# Side-chain replacements in a nanobody directed at a gammaproteobacterial adhesin

The surface covered by the nanobody, on an adhesin from Gammaproteobacteria, consisted mainly of β-strands with a few adjoining loop residues. It mixed aliphatic side chains with asparagines, aspartates and a histidine.

Target sequence: MTLFADNSVSGEYNNGGAIFAKENSTINLANVIFDSNVAGGYGGAIYSAGTNDTGAADLRVTNAVFHNNIANDGKGGAIYTINNDVYLSDDAFNNNQAYTSTSV

Starting nanobody: QVQLQESGGGLVQPGGSLRLSCAASGDVSSIFAMGWYRQSPGKQRELVATIFSNGASGHVYSVKGRFTISRENAKNAWYLQMNSLKPEDTGVYYCHAFGYDNSSSWGQGTQVTVSS

The two are predicted to dock like this:
């Protein structure tokens, strides 16, 4: 059982408040809670990004809670993924939020 | 939906112990996970411990070795055993139910004060 609570990265180009995964990785998570994690950009709890040509960043999450995670200038209040396979099962998502930057 | 009632809070000296209880009623079978949260004076509510319906449990680092979360299925009750209490553990403790339907329910909170 693993808890990812109160992890943050600042700045609008910094993604994955608790977990940042890139190509050629496989993330398997079970029995975890992500609570109150903050990214300055995308993926308040998890950001997982592969590339089309050379490496996936596949994500499997089972039996997990995502609560109060925030993407401050991006998408995916809890999870943002691109160019990968994502498997989510028996997960609960509550009060995760994504904000976009305001033009000046 | 689910209703939650916390109990067991109080005033205790540093090094002491308390056992918090969270009694659930209503659609208890909908509960996917139970979390204990605390709100210290001047701070936001923070996660302390979680237990899932499959029995997997965990705690934040600051309470590791001191707090234990558990469930008693026959009573629809969850517990937080708090040992070796410190003044920084002072706050209002809430139980929070996460449902399979992404719903959530909070209890009303119980005050824990650790003071010499």
């Amino acid at each position: 059982m693993t808890l990812f609570a109160d992890n943050s990265v600042s700045g609008e180009y910094n993604n994955g408040g608790a977990i940042f995964a890139k190509e050629n990785s496989t993330i398997n998570l079970a029995n975890v809670i992500f609570d109150s994690n903050v990214a300055g950009g995308y993926g308040g709890a998890i950001y997982s990004a592969g590339t089309n040509d050379t490496g996936a960043a596949d994500l499997r999450v089972t039996n997990a809670v995502f609560h109060n995670n925030i993407a401050n200038d991006g998408k995916g209040g809890a999870i943002y993924t691109i160019n990968n396979d994502v498997y989510l099962s028996d997960d609960a998502f509550n009060n995760n939020q994504a904000y976009t930057s305001t033009s000046v | 939906q689910v209703q939650l009632q916390e109990s067991g809070g109080g005033l205790v000296q540093p090094g002491g112990s308390l056992r918090l209880s969270c009694a659930a009623s209503g659609d208890v079978s909908s509960i996917f996970a139970m979390g204990w949260y605390r709100q210290s004076p001047g701070k936001q509510r923070e996660l302390v411990a979680t237990i899932f319906s499959n029995g997997a449990s965990g705690h934040v680092y600051s309470v590791k070795g001191r707090f234990t979360i558990s469930r008693e299925n026959a009573k629809n009750a969850w517990y937080l055993q708090m040992n070796s209490l410190k003044p920084e553990d002072t706050g209002v403790y809430y139980c929070h139910a996460f449902g399979y339907d992404n719903s959530s329910s909070w209890g009303q909170g119980t005050q824990v004060t650790v003071s010499s």

Every structure and every effect on binding described here was computed, not measured. Residues are numbered sequentially along each chain, without an antibody numbering scheme. All replacements were in the nanobody, and each variant was built on and compared with the incumbent, the best design up to that point.

## 1. Ala33Gly and Thr50Asp

Ala33Gly with Thr50Asp made predicted binding much weaker, and no reliable complex emerged. In CDR1, Ala33 had grazed target Val65, while Thr50 in CDR2 had rested against target Met1 and Ile33. A carboxylate may be poorly accommodated beside those nonpolar side chains, although glycine could also have loosened CDR1.

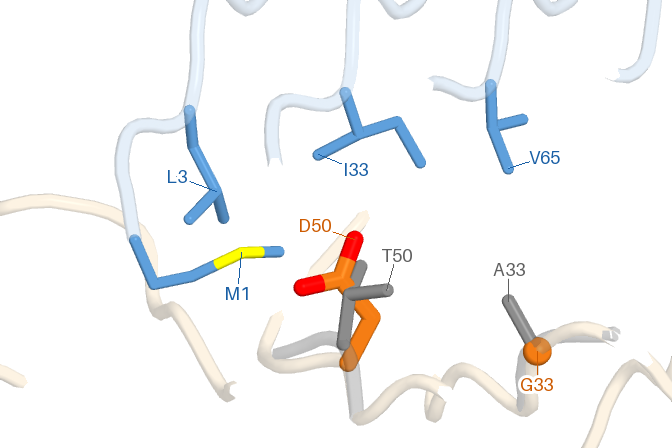
Thr50Asp and Ala33Gly overlaid on the incumbent's pose near target Met1, Ile33 and Val65, with old side chains gray, new ones orange and target residues blue. These views use one predicted model apiece and draw its polar contacts as dashes; the description keeps to bonds found in a majority of the models.

## 2. Ala56Leu

Predicted binding was much weaker with Ala56Leu alone. This CDR2 alanine had touched target Asn31. The variant could not be placed with confidence, and the contacts did not reveal why.

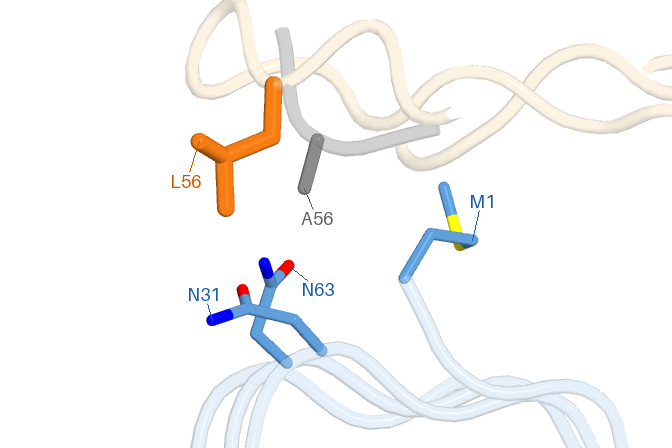
Ala56Leu beside target Met1, Asn31 and Asn63.

## 3. Asn54Val, Ser57Thr and Phe98Arg

Combining Asn54Val, Ser57Thr and Phe98Arg gave much weaker predicted binding and an uncertain placement. In CDR2, valine could not reproduce the hydrogen bond from Asn54 to target Asn31, while Ser57 had only brushed target Met1. In CDR3, arginine brought a charge where Phe98 had covered target Ile33, Val65 and His67. Either loss may have mattered.

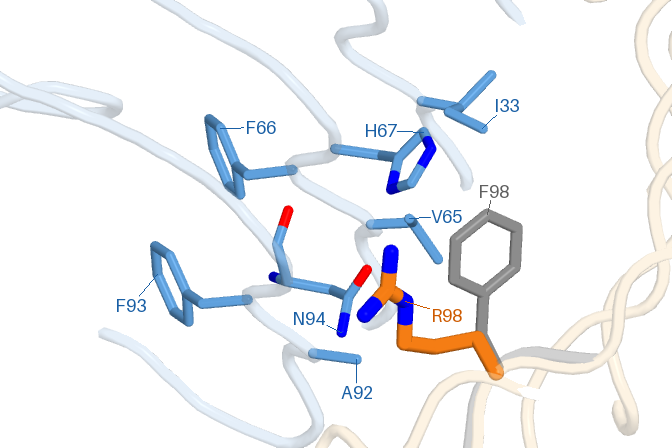
Phe98Arg overlaid on the incumbent's pose near target Ile33, Val65 and His67.

## 4. Phe32Lys, Ala56Leu and Asn102Ser

With Phe32Lys, Ala56Leu and Asn102Ser, predicted binding became stronger, and this variant became the incumbent. In CDR1, Lys32 kept the phenylalanine's contacts with target Val65 and Ala92 and added hydrogen bonds to target Asn63 and the Asp90 backbone. A hydrocarbon stem with a charged tip plausibly suited this partly polar, acidic patch.

Leu56 still touched target Asn31, and Ser102 in CDR3 preserved hydrogen bonds to the target's Phe93 backbone and Asn94. Target Ile33 exchanged contacts with nanobody Leu47 and Phe98 for one with Phe52. No replacement could be credited individually, but the leucine that had fared badly alone was tolerated in this company.

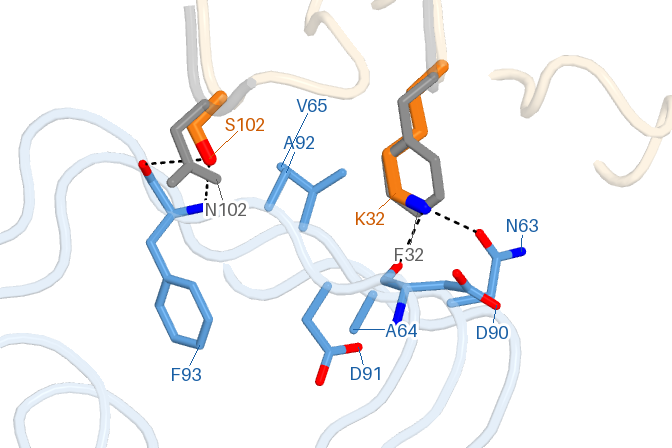
Phe32Lys and Asn102Ser with target Asn63, Val65, Asp90, Ala92 and Phe93.

## 5. Ala33Ser, Phe98Tyr and Ser102Gly

Ala33Ser, Phe98Tyr and Ser102Gly together left predicted binding much weaker, without a dependable binding geometry. The first two introduced hydroxyls near target Val65, where they may have lacked partners. The third removed the side chain that had hydrogen-bonded to the target's Phe93 backbone.

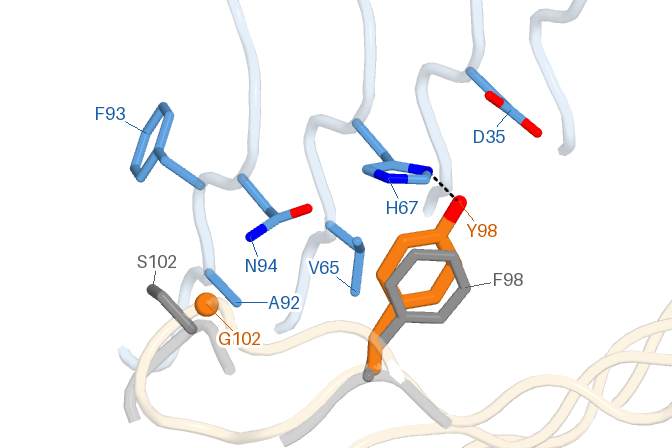
Phe98Tyr and Ser102Gly near target Val65, His67, Phe93 and Asn94.

## 6. Phe52Asn, Gly58Thr and His96Gln

Much weaker predicted binding followed Phe52Asn, Gly58Thr and His96Gln, and the complex was poorly defined. In CDR2, Phe52 had spanned target Met1, Asn31, Val32, Ile33 and Asn63, an area that asparagine could hardly cover. Gly58 had lain at the fringe, near target Met1 and Leu3, and His96 in CDR3 had met target His67. Losing the phenyl ring was a plausible but unisolated cause.

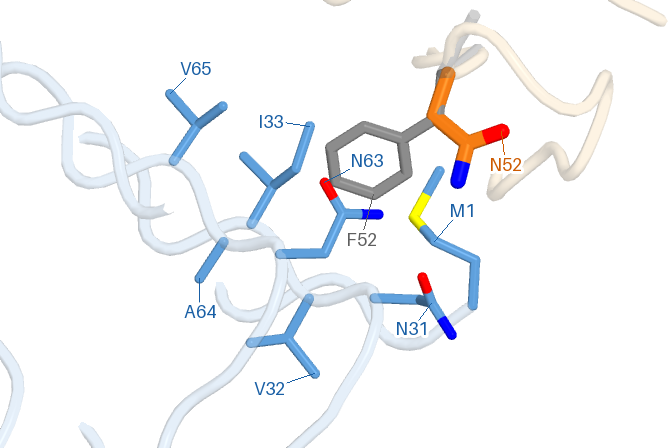
Phe52Asn overlaid on the incumbent's pose near target Met1, Asn31, Val32, Ile33 and Asn63.

## 7. Ala33Met, Phe98His and Gly99Tyr

The variant carrying Ala33Met, Phe98His and Gly99Tyr was predicted to bind much more weakly and had no trustworthy orientation. Ala33 had skimmed target Ile33 and Val65, and Gly99 in CDR3 target Ala92. Enlarging both may have crowded the interface, while histidine offered target Val65 a more polar partner.

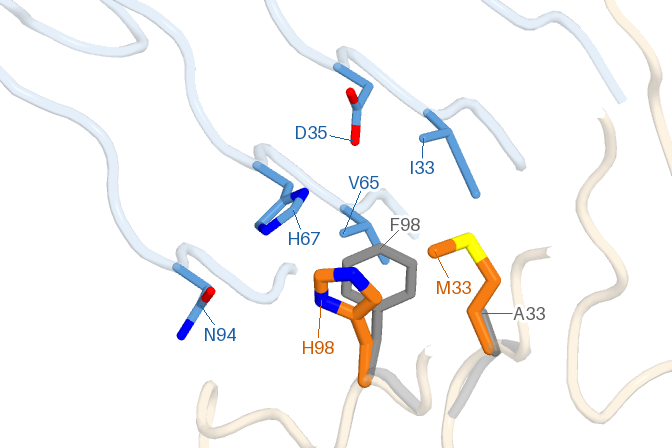
Phe98His and Ala33Met overlaid on the incumbent's pose near target Ile33, Val65 and His67.

## 8. Ala33Lys and Ser57Ile

Pairing Ala33Lys with Ser57Ile made predicted binding much weaker, again with an unresolved placement. A long, charged side chain probably sat poorly beside target Ile33 and Val65, though the added bulk at position 57, near target Met1, could not be excluded.

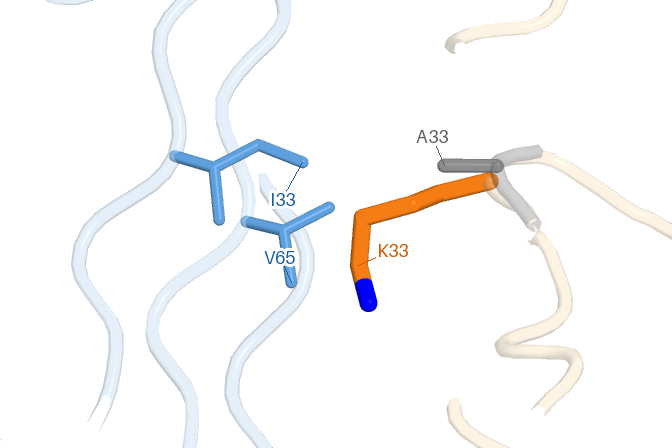
Ala33Lys overlaid on the incumbent's pose beside target Ile33 and Val65.

## 9. Phe52Thr

Phe52Thr was enough by itself to make predicted binding much weaker, leaving no credible complex. Threonine presumably could not bridge target Met1, Ile33 and their neighbours as the ring had done. Together with the earlier asparagine variant, this suggested a need for a broad nonpolar side chain.

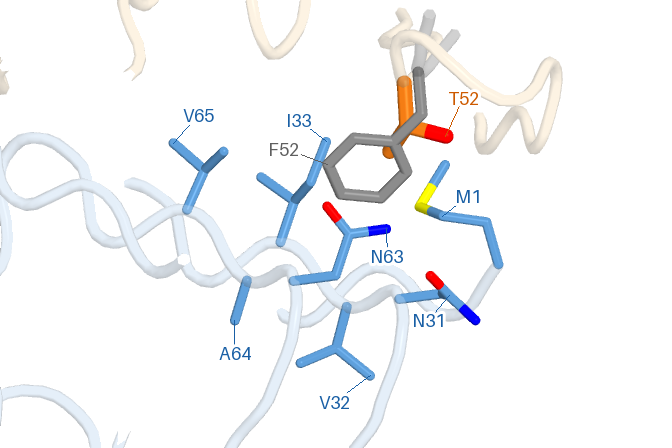
Phe52Thr among target Met1, Asn31, Val32, Ile33 and Asn63.

## 10. Phe98Val

Phe98Val yielded stronger predicted binding and was carried forward. Valine kept the contact with target Val65 but gave up that with target His67, and nanobody Ser104 regained a hydrogen bond to target Asn94 seen in the starting design. A compact nonpolar group may have let CDR3 settle more closely. Arginine, tyrosine and histidine, tried only in combinations, had all been larger and more polar.

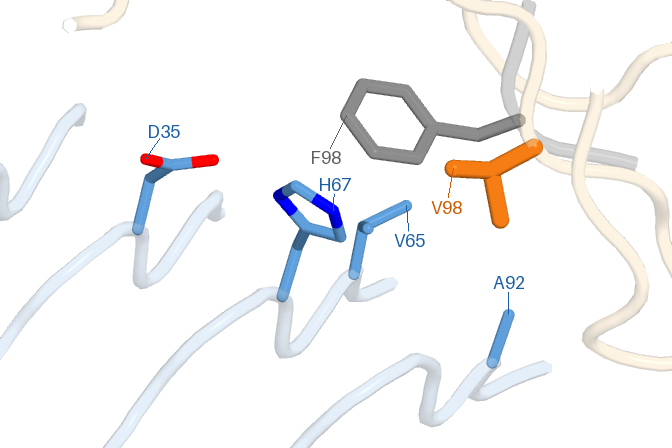
Phe98Val near target Val65 and His67.

## 11. Ala33Val and Ser102Phe

For Ala33Val with Ser102Phe, predicted binding was much weaker. Val33 pressed more closely on target Val65, while nanobody Val98 lost that contact and met target Asn94 instead. Nanobody Phe52 also parted from target Val32. Phe102 lay against target Ala92 and Phe93, as serine had, but lacked the hydrogen bond to the latter's backbone. Both displacement and the missing bond may have contributed.

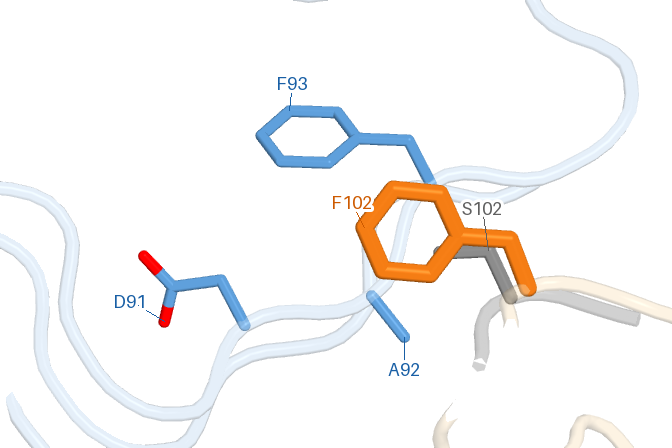
Ser102Phe beside target Asp91, Ala92 and Phe93.

## 12. Lys32Phe and Ser104Leu

The reversion Lys32Phe, accompanied by Ser104Leu in CDR3, produced much weaker predicted binding and no convincing arrangement of the chains. Neither new side chain could form the hydrogen bonds that Lys32 had made to target Asn63 and Asp90, or Ser104 to target Asn94. These polar contacts appeared valuable, although their shares could not be separated.

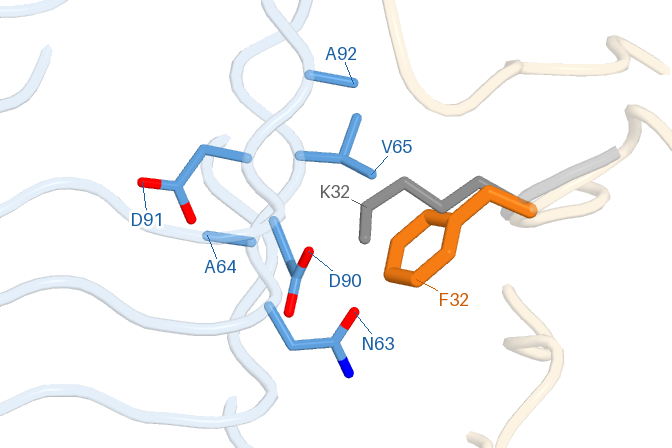
Lys32Phe overlaid on the incumbent's pose near target Asn63, Val65, Asp90 and Ala92.

## 13. Ala33Val, Ser57Lys and Ser102Gly

Predicted binding was weaker with Ala33Val, Ser57Lys and Ser102Gly. Val33 again leaned on target Val65, and Lys57 remained marginal to target Met1. Gly102 kept its main-chain hydrogen bond to target Asn94 but lost the contacts with target Ala92 and Phe93, including the hydrogen bond, which may explain the decline.

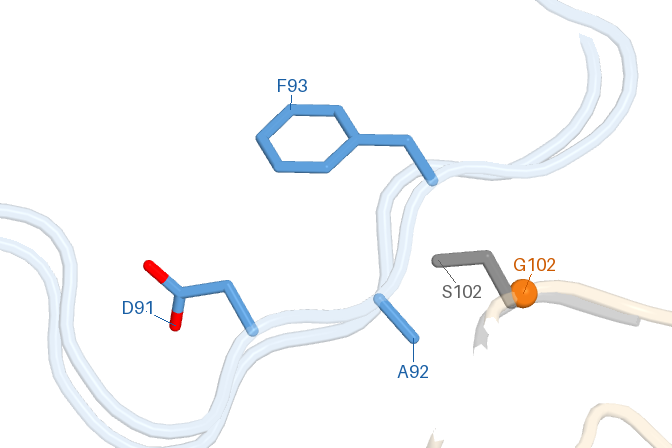
Ser102Gly beside target Asp91, Ala92 and Phe93.

## 14. His96Thr and Ser102Leu

His96Thr and Ser102Leu led to much weaker predicted binding, with the nanobody's position left in doubt. Threonine may have been too short to reach target His67, and leucine offered no side-chain donor to the target's Phe93 backbone.

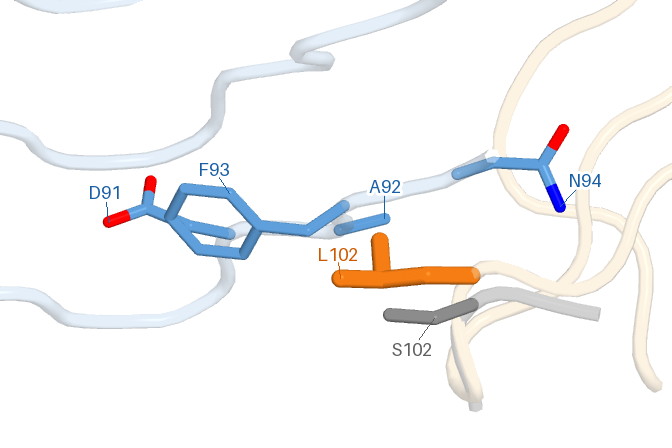
Ser102Leu overlaid on the incumbent's pose near target Ala92, Phe93 and Asn94.

## 15. Leu56Phe, Ser102Asn and Ser103Thr

A variant with Leu56Phe, Ser102Asn and Ser103Thr showed weaker predicted binding. Phe56 reached target Met1 as well as Asn31, and nanobody Asn54 regained its hydrogen bond to the latter. Asn102 kept serine's hydrogen bonds, and Thr103 in CDR3 stayed peripheral to target Asn94. Contacts were lost between Phe52 and target Ile33, which Leu47 touched instead, and between position 102 and target Ala92, but these shifts did not clearly explain the result.

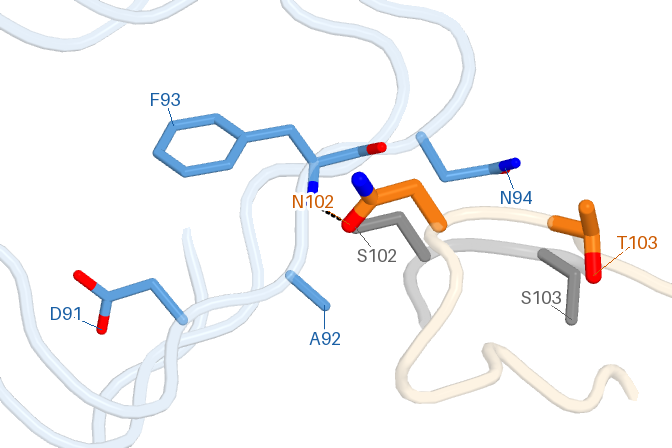
Ser102Asn and Ser103Thr near target Ala92, Phe93 and Asn94.

## 16. Ser57Ala and Gly99Phe

Ser57Ala with Gly99Phe gave stronger predicted binding, and both entered the incumbent. As before, position 57 only grazed target Met1 and position 99 target Ala92, so direct contacts did not account for the gain. Replacing glycine might have stiffened CDR3, but this remained conjecture.

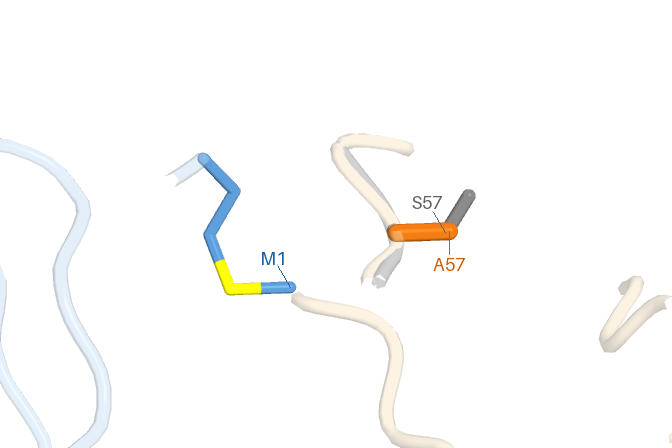
Ser57Ala beside target Met1.

## 17. Phe99Thr and Ser102Met

Phe99Thr and Ser102Met rendered predicted binding much weaker. Thr99 stayed marginal to target Ala92, whereas Met102 lost serine's contacts with target Ala92 and Phe93, keeping only the main-chain bond to target Asn94. Elsewhere, nanobody Phe52 traded target Val32 for Val65, Leu56 left target Met1, and Trp106 reached target His67. The missing hydrogen bond to Phe93 was again a plausible contributor.

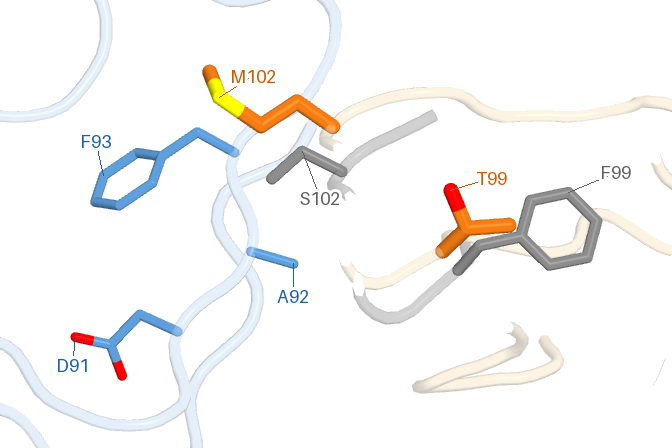
Ser102Met and Phe99Thr near target Asp91, Ala92 and Phe93.

## The resulting design and the target's preferences

Variant 16 was the best overall, carrying Phe32Lys, Ala56Leu, Ser57Ala, Phe98Val, Gly99Phe and Asn102Ser. Its predicted binding was much stronger than that of the starting nanobody, and its interface was modelled with confidence.

Final nanobody: QVQLQESGGGLVQPGGSLRLSCAASGDVSSIKAMGWYRQSPGKQRELVATIFSNGLAGHVYSVKGRFTISRENAKNAWYLQMNSLKPEDTGVYYCHAVFYDSSSSWGQGTQVTVSS

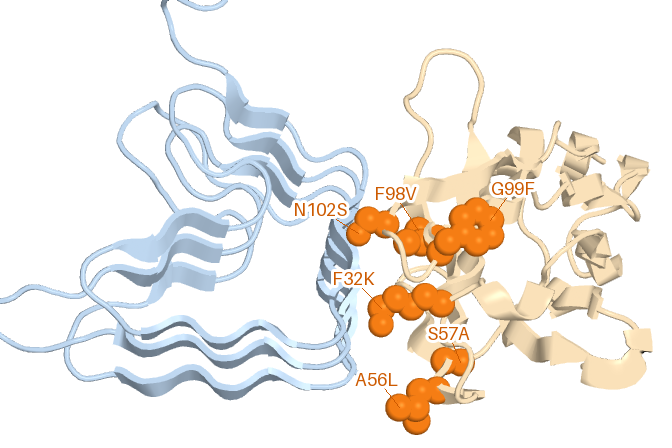
The final complex, with the target pale blue, the nanobody pale orange and side chains differing from the start as orange spheres.

The predictions favored nonpolar cover for the target's aliphatic patch, with a broad ring at nanobody position 52 over target Met1 and Ile33, and a compact valine at 98 against target Val65. Around this core they favored polar partners. Lys32 hydrogen-bonded to target Asn63 and finally formed a salt bridge with target Asp90, while Ser102 and Ser104 engaged the target's Phe93 backbone and Asn94. Thr50, His96 and the framework residues Leu47 and Tyr37 completed the interface, the last hydrogen-bonding to target Asp35 and His67, although none was tested alone.

The clearest thing to avoid was a small polar residue at nanobody position 52. On evidence from combined replacements, the predictions also disfavored changing Ala33, placing charge at 50, putting large polar groups at 98, and giving position 102 a residue unable to donate a side-chain hydrogen bond.